# A nanobody against a Bacteroidia acyl carrier protein

The binder in this study covered a patch of short helices and loops on an acyl carrier protein from Bacteroidia, where acidic side chains lay among aromatic rings and exposed backbone. The binder was a nanobody of 113 residues, with three variable loops (CDR1 to CDR3) on a conserved framework.

Target sequence: MKYIENKFSRIFRYMGIFDHEIYSKASFKKDYEFNDFQFACLVFYIEKYFNVNISPEDYIHLDTVENTIEFVHCKLK

Starting nanobody: EVQLVESGGGVVQPGGSLRLSCVASRIISTRRVRAWYRQTPGNQRDWLATIFREDEIRYADSVKGRFTVSRDNAKNTVYLQMNSLRPEDTALYYCRDSRSTYWGQGTLVTVSS

This is the structural model for those sequences.
């Protein structure tokens, strides 16, 4: 979990979100106002840094910080 | 890109109060996350507080109970109310929108006897 959380912290910094601006229940759409492009950037960084593929049918699971971290954690098991 | 302008800094005695303002250069959604930081010369910026949507707020332990964040969406402004000020609160204070690329100029708070 710490390995995954550290990589997410780096991803969020690339997207302009500092560690203390992150809350586990925060919604990318509602709290950070991600548009479609920014969500696509998030998916790209996750796929790149974790070496995973995320199909469009799984995008509904990437709604909050905690759900996204849990999704990636499950992918890596 | 939204520019944020900090204001309200000044000189105050220990135990005093100041209210800082963070005004966005244009109207932005009330849902945007905003945060307050401060910096002393030669040090990294320290996080103080973050306001999330629906006015959920988190504070650093060093300021909890003394500093209060509030938001006026009609004025596109976030405030930092600083009470019971101490000399160690002397710093340059910055506001961030979670989507901001750059730091503003900040507003200087000096707490001295």
């Amino acid at each position: 979990m710490k390995y995954i959380e550290n990589k997410f912290s780096r991803i969020f910094r690339y997207m302009g979100i500092f560690d203390h601006e992150i809350y586990s229940k925060a919604s990318f759409k509602k709290d950070y106002e991600f548009n479609d492009f920014q969500f696509a950037c998030l998916v790209f960084y996750i796929e790149k840094y974790f070496n995973v593929n995320i199909s469009p049918e799984d995008y509904i699971h990437l709604d909050t910080v905690e759900n996204t971290i849990e999704f990636v954690h499950c992918k890596l098991k | 890109e939204v520019q944020l302008v900090e204001s309200g800094g000044g000189v105050v005695q220990p135990g005093g109060s100041l209210r800082l303002s963070c005004v966005a250069s244009r109207i932005i959604s009330t849902r945007r996350v905003r945060a307050w930081y401060r910096q002393t010369p030669g040090n990294q910026r320290d996080w103080l507080a973050t306001i999330f949507r629906e006015d959920e707020i988190r504070y650093a332990d060093s300021v909890k109970g003394r500093f209060t964040v509030s938001r006026d969406n009609a004025k596109n402004t976030v405030y930092l109310q600083m009470n019971s000020l101490r000399p160690e609160d002397t710093a340059l204070y910055y506001c961030r929108d979670s989507r901001s690329t750059y730091w503003g100029q900040g507003t200087l708070v000096t707490v001295s006897s």

Nothing was measured: every structure and effect described here was a computed prediction. Residues are numbered sequentially along each chain, without an antibody numbering scheme. Each mutant was made from, and compared with, the best nanobody so far, called the parent.

In the starting model, the nanobody's Val33, Ala35, Tyr37, Phe52 and Arg96 surrounded the target's Glu21. Its framework residues Tyr37 and Trp103 rested against target Phe18, and Trp47 against target His20. Its Arg32 and Arg53 formed salt bridges with target Glu33 and Asp31, respectively.

## 1. Arginine 31 to methionine

There was reason to expect that changing arginine 31 to methionine made binding neither stronger nor weaker. This CDR1 arginine only grazed the target's Lys30 and Asp31, and methionine still brushed Asp31. A charge so loosely engaged apparently contributed little. The parent was kept.

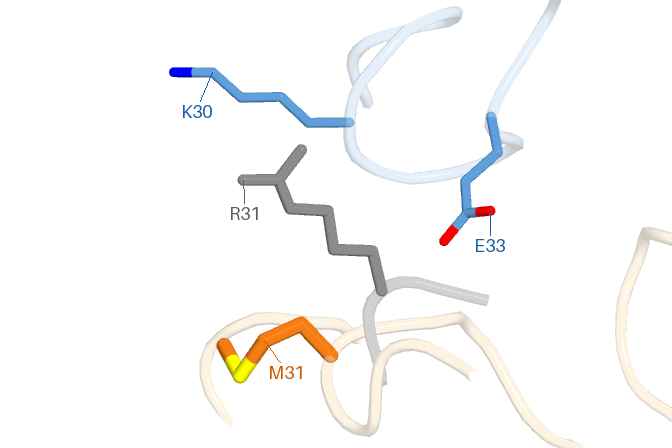
Arginine 31 to methionine near target Lys30 and Glu33, with the old side chain gray, the new one orange and target residues blue. These views use one predicted model apiece and draw its polar contacts as dashes; some don't hold up in repeat predictions, and the text doesn't count them.

## 2. Valine 33 to histidine, glutamate 56 to phenylalanine, arginine 99 to tyrosine

The short version for valine 33 to histidine, glutamate 56 to phenylalanine and arginine 99 to tyrosine: likely worse binding. In the parent, Val33 of CDR1 lay against target Glu21 and Tyr32, Glu56 of CDR2 skimmed target Tyr23, and Arg99 of CDR3 hydrogen-bonded to the backbone of target Glu33. The mutant could not be placed reliably. Histidine may have crowded the valine's site, but no single mutation could be blamed, and none was retained.

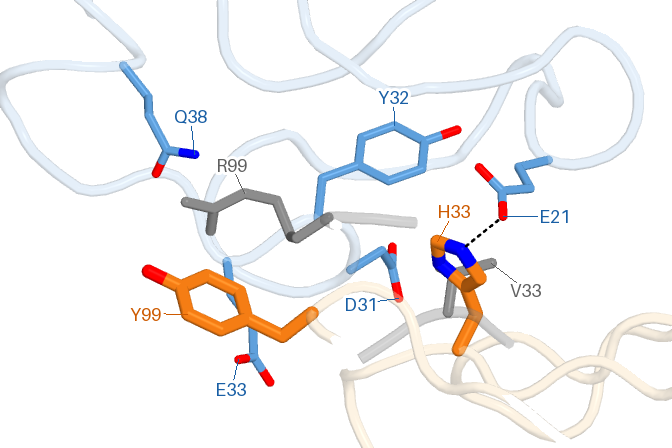
Valine 33 to histidine and arginine 99 to tyrosine, with target Glu21, Asp31, Tyr32, Glu33 and Gln38.

## 3. Valine 33 to alanine, arginine 58 to glutamate, arginine 96 to glutamate

Once valine 33 became alanine and arginines 58 and 96 became glutamate, the nanobody was predicted to bind more loosely. Arg58 of CDR2 had been marginal, but Arg96 of CDR3 had formed a salt bridge with target Glu21, leaned on Phe18 and hydrogen-bonded to the Gly16 backbone. No dependable complex emerged. Setting one carboxylate against another was a plausible cause, although shortening Val33 could also have cost packing. The parent stood.

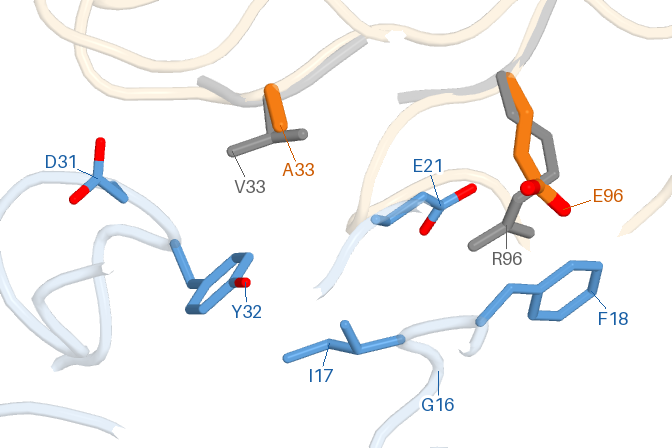
Arginine 96 to glutamate and valine 33 to alanine, laid onto the parent's pose near target Gly16, Phe18, Glu21 and Tyr32.

## 4. Serine 29 to threonine, alanine 35 to leucine, arginine 99 to glutamine

Together, serine 29 to threonine, alanine 35 to leucine and arginine 99 to glutamine were expected to weaken binding. Ser29 of CDR1 had lightly touched target Glu33, whose backbone Arg99 bonded, while Ala35 had sat directly against target Glu21. Leucine may have been too large there, but the mutant's position was uncertain and the effects could not be separated. It was discarded.

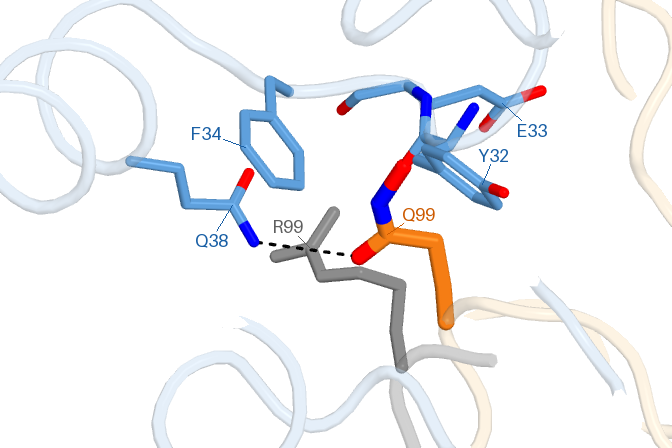
Arginine 99 to glutamine, with target Tyr32, Glu33, Phe34 and Gln38.

## 5. Threonine 50 to tyrosine

For threonine 50 to tyrosine, the short version was likely worse binding. Thr50, in CDR2, had hydrogen-bonded to the backbone of target His20. Tyrosine also carries a hydroxyl, but at the far end of a bulky ring, probably beyond where that bond required it. The mutant found no convincing placement, and threonine stayed.

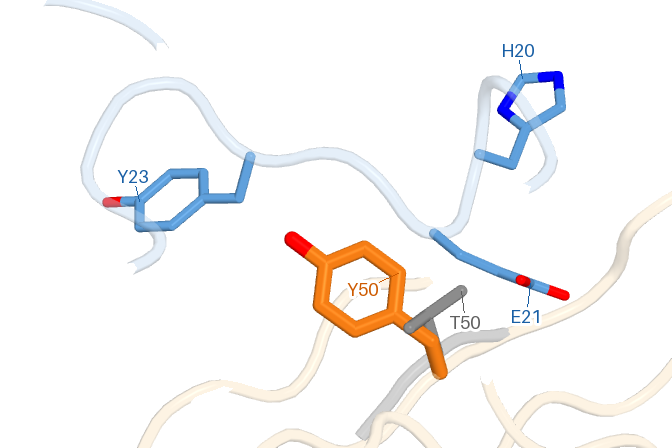
Threonine 50 to tyrosine, laid onto the parent's pose beside target His20, Glu21 and Tyr23.

## 6. Threonine 50 to isoleucine

With threonine 50 changed to isoleucine, the modelled nanobody held the target more loosely, again without a trustworthy pose. Isoleucine is branched like threonine but is larger and has no hydroxyl to offer the target's His20 backbone. Both substitutions suggested that the site suited a small residue with a short-reaching hydrogen-bonding group. The parent was unchanged.

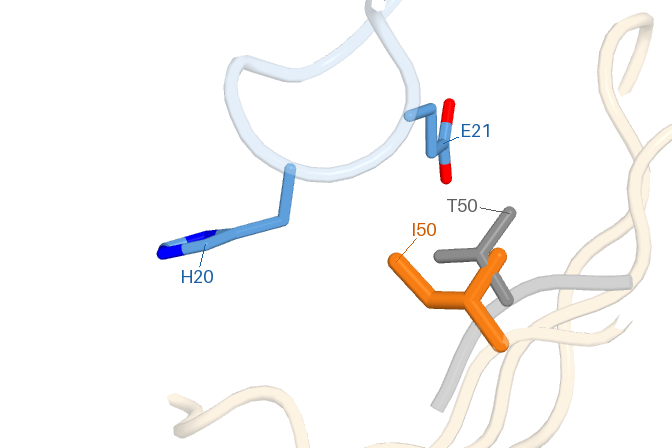
Threonine 50 to isoleucine, with target His20 and Glu21.

## 7. Isoleucine 57 to threonine, arginine 58 to threonine, serine 98 to alanine

There was reason to expect stronger binding from isoleucine 57 to threonine, arginine 58 to threonine and serine 98 to alanine. Neither new CDR2 threonine made lasting contact with the target. In CDR3, Ser98 had rested on target Tyr32, whereas alanine met both Tyr32 and Glu21. The neighboring Arg99 gained a backbone-to-backbone hydrogen bond with target Gly16 and contact with Ile17. A small nonpolar residue may have let the loop settle closer, though the credit belonged to the set. This mutant became the parent.

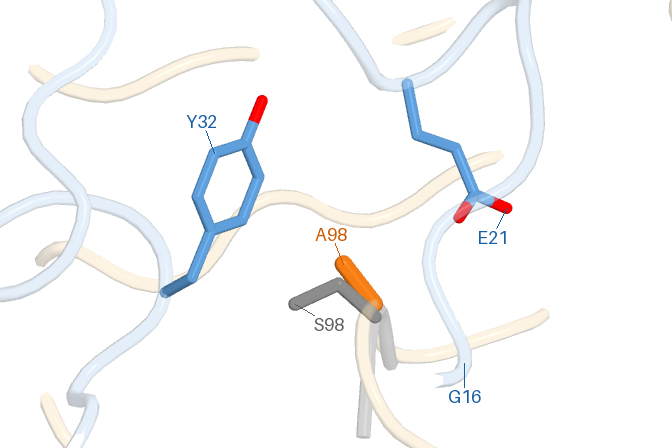
Serine 98 to alanine, with target Gly16, Glu21 and Tyr32.

## 8. Arginine 99 to aspartate

In short, arginine 99 to aspartate likely made binding worse. In the new parent, Arg99 lay along target Ile17, Tyr32, Phe34 and Gln38, and hydrogen-bonded to Gln38 and the backbones of Gly16 and Tyr32. Aspartate kept only the bonds to Gly16 and Gln38. Besides giving up packing, it brought a negative charge to an already acidic surface, which may have been the greater penalty. Arginine was kept.

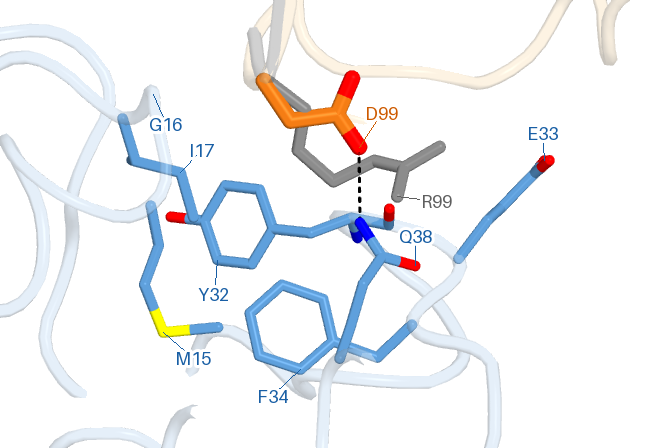
Arginine 99 to aspartate, with target Gly16, Ile17, Tyr32, Phe34 and Gln38.

## 9. Serine 29 to valine, arginine 32 to serine, alanine 98 to phenylalanine

Once serine 29 became valine, arginine 32 serine and alanine 98 phenylalanine, the nanobody was predicted to bind far more loosely. In this parent, Ser29 hydrogen-bonded to target Glu33 and Arg32 formed a salt bridge with it. Both side chains were removed, while a large ring replaced the methyl group lying against target Glu21 and Tyr32. Lost polar contacts and crowding could each have contributed, but no reliable complex was available to tell. The mutant was dropped.

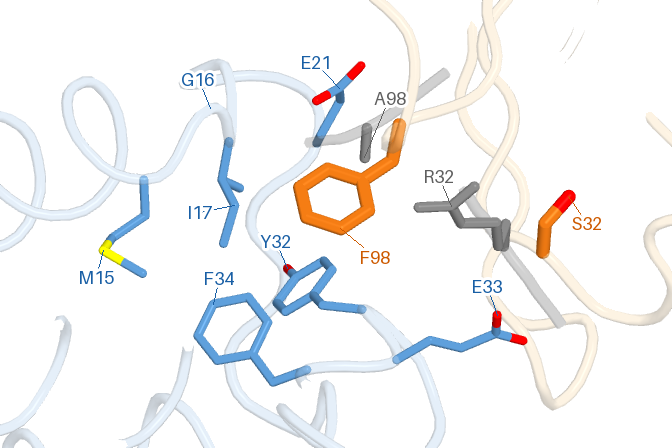
Alanine 98 to phenylalanine and arginine 32 to serine, with target Ile17, Glu21, Tyr32 and Glu33.

## 10. Serine 100 to tyrosine

Serine 100 to tyrosine was expected to make binding weaker. This CDR3 serine only brushed target Gly16, and tyrosine found no stable partner. The nanobody's Thr101 moved against Gly16, while Arg99 lost its contact with target Ile17 and its bonds to the Gly16 and Tyr32 backbones. The ring seemed to act indirectly, by shifting the loop. Serine stayed.

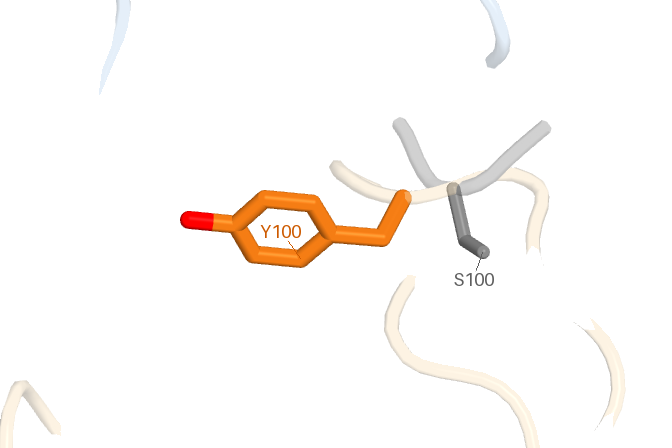
Serine 100 to tyrosine, with no target residue close enough to be drawn.

## 11. Threonine 30 to serine, glutamate 54 to glycine, arginine 99 to glycine

The short version for threonine 30 to serine, glutamate 54 to glycine and arginine 99 to glycine: likely better binding. Positions 30 (CDR1) and 54 (CDR2) made no persistent target contact before or after. Gly99 gave up the arginine's packing, but its backbone hydrogen-bonded to target Gly16 and Gln38. The nanobody's Arg32 exchanged its salt bridge with target Glu33 for a bond to the Tyr32 backbone.

The long side chain at 99 was thus dispensable in this combination, consistent with aspartate having suffered from its charge. Glycine's flexibility or the removal of acidic Glu54 may have helped, but neither was tested alone. All three mutations were carried forward.

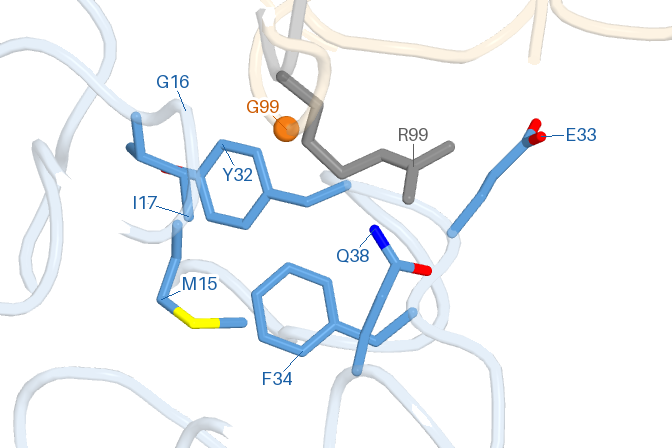
Arginine 99 to glycine, with target Gly16, Ile17, Tyr32, Phe34 and Gln38.

## 12. Phenylalanine 52 to tryptophan

After phenylalanine 52 was changed to tryptophan, the modelled nanobody bound about as before. The CDR2 phenylalanine lay against target Glu21 and Tyr23, and tryptophan kept both contacts while reaching Ile22. There appeared to be room for a larger ring but little reward for it, so the parent was retained.

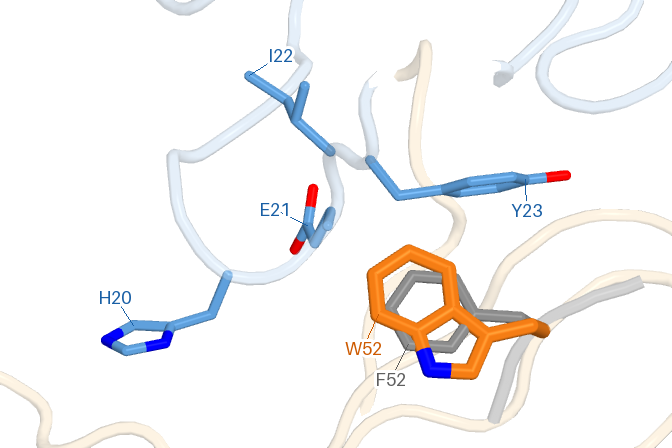
Phenylalanine 52 to tryptophan, with target His20, Glu21, Ile22 and Tyr23.

## 13. Alanine 98 to isoleucine

There was reason to expect that alanine 98 to isoleucine made binding much weaker. Isoleucine still met target Glu21 and Tyr32 and added Ile17, and the nanobody's Arg32 regained its salt bridge with target Glu33. However, the nanobody's Val33 lost both its packing and its backbone-to-backbone hydrogen bond with target Asp31. The extra bulk probably pried that part of CDR1 away, a reading that also fitted the earlier mutant with phenylalanine here. Alanine stayed.

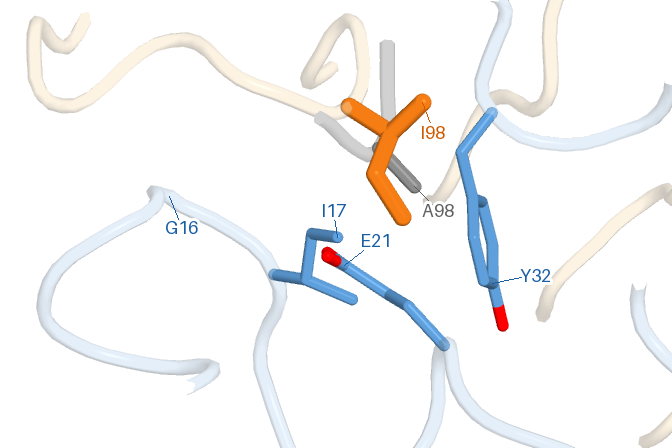
Alanine 98 to isoleucine, with target Gly16, Ile17, Glu21 and Tyr32.

## 14. Serine 29 to tyrosine, arginine 53 to glutamate, serine 100 to asparagine

For serine 29 to tyrosine, arginine 53 to glutamate and serine 100 to asparagine, the verdict was likely far worse binding. Both serines were peripheral in this parent, with Ser29 grazing target Glu33 and Ser100 grazing Met15 and Gly16. Arg53 of CDR2 lay against target Lys30 and formed a salt bridge with Asp31. Reversing its charge was the chief suspect, though that mutation was not isolated and the mutant had no credible pose. The parent stood.

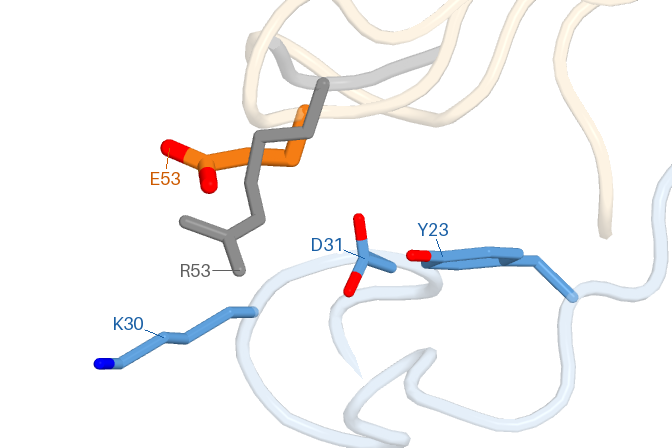
Arginine 53 to glutamate, with target Tyr23, Lys30 and Asp31.

## 15. Phenylalanine 52 to tyrosine, serine 100 to threonine, threonine 101 to aspartate

With phenylalanine 52 changed to tyrosine, serine 100 to threonine and threonine 101 to aspartate, the nanobody was predicted to bind much as before. Tyr52 stayed against target Tyr23 and traded packing on Glu21 for a hydrogen bond to the His20 backbone. The two CDR3 positions kept their glancing contacts around target Gly16, while the nanobody's Arg53 came close to the like charge of target Lys30. Small gains and losses may have cancelled, and the parent was kept.

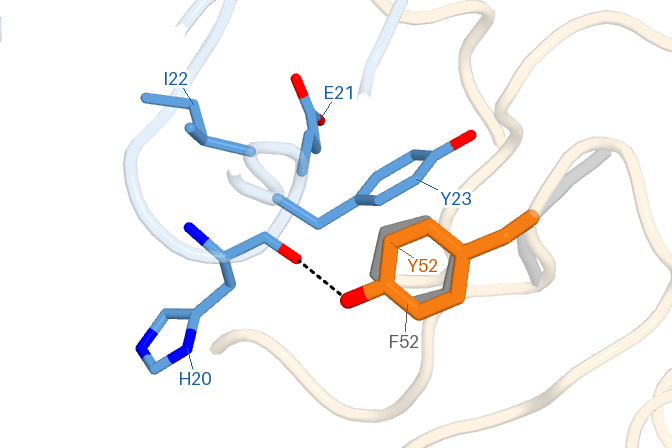
Phenylalanine 52 to tyrosine, with target His20, Glu21, Ile22 and Tyr23.

## 16. Threonine 50 to tyrosine, arginine 96 to isoleucine, glycine 99 to leucine

Threonine 50 to tyrosine, arginine 96 to isoleucine and glycine 99 to leucine were together expected to weaken binding greatly. The original residues had bonded the target's His20 backbone, Glu21 and Gly16 backbone, respectively, and the mutant could not be positioned with any certainty. Tyr50 had already been unfavorable alone in an earlier parent. Leaving target Glu21 without its arginine partner plausibly added to the loss, while leucine's share was unknown. None was adopted.

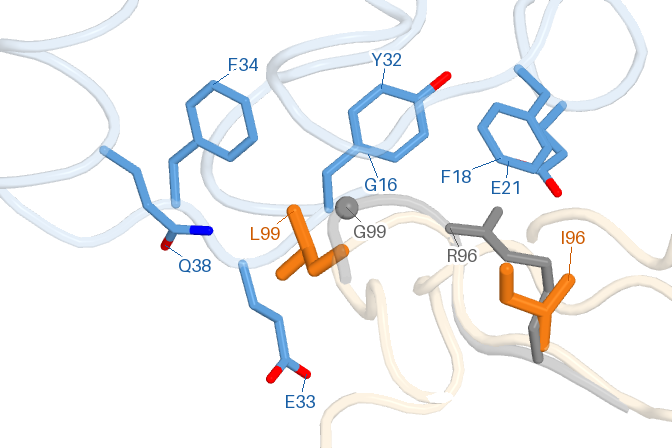
Glycine 99 to leucine and arginine 96 to isoleucine, laid onto the parent's pose near target Gly16, Phe18, Glu21 and Gln38.

## 17. Serine 29 to tyrosine

The short version for serine 29 to tyrosine alone: likely better binding. Serine had skimmed target Glu33, and tyrosine made no lasting contact of its own. Instead, the nanobody's Ser30 gained a hydrogen bond to Glu33 and Arg32 recovered its salt bridge there. The ring may have favored a CDR1 conformation that presented these neighbors better. The loss in mutant 14 therefore probably came from its other mutations. This mutant became the parent.

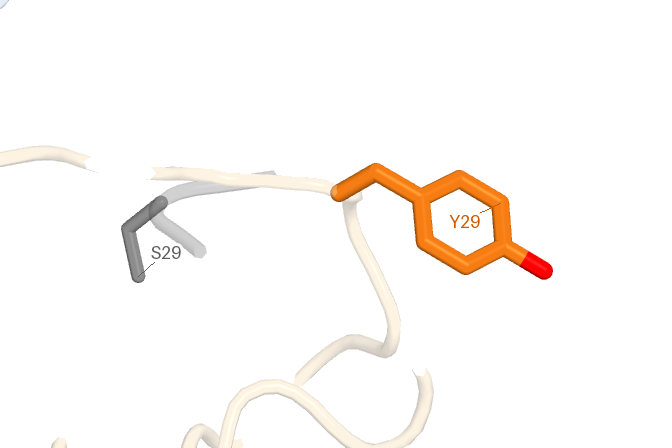
Serine 29 to tyrosine, with the previous nanobody laid onto the new pose and no target residue close enough to be drawn.

## The resulting nanobody

Mutant 17 was the best design overall, with a confidently modelled interface and predicted binding far better than at the start. It carried Tyr29, Ser30, Gly54, Thr57, Thr58, Ala98 and Gly99.

Final sequence: EVQLVESGGGVVQPGGSLRLSCVASRIIYSRRVRAWYRQTPGNQRDWLATIFRGDETTYADSVKGRFTVSRDNAKNTVYLQMNSLRPEDTALYYCRDAGSTYWGQGTLVTVSS

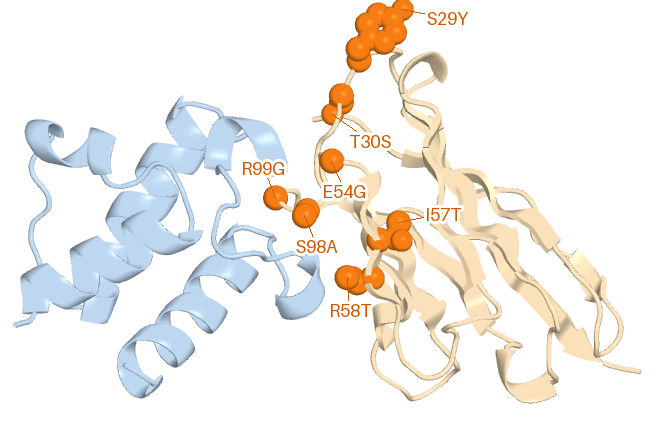
The whole final complex, with the target pale blue, the nanobody pale orange and side chains that differ from the start as orange spheres.

## What the target asked of a binder

The predictions favored keeping the setting around target Glu21: the nanobody's Arg96 as a counter-charge, Tyr37 as a hydrogen-bond partner, and compact Val33, Ala35 and Ala98 alongside. Framework aromatics covered target Phe18 and His20 but were never varied. Position 52 accepted each aromatic ring tried against target Tyr23.

Exposed target backbone suited small residues, with Thr50 bonding to His20 and Gly99 to Gly16. At the acidic edge, the favored design paired Arg53 with target Asp31, and Ser30 and Arg32 with target Glu33, apparently helped by Tyr29. The Arg32 salt bridge was no guide on its own, since it appeared in both improved and impaired mutants.

The predictions disfavored bulk at nanobody position 98, larger replacements for Thr50, tyrosine at 100 and aspartate at 99. Glutamate at 53 or 96 also looked unfavorable, though only tested in combination. Overall, they favored a close fit that preserved backbone hydrogen bonds over larger side chains that merely touched more of the target.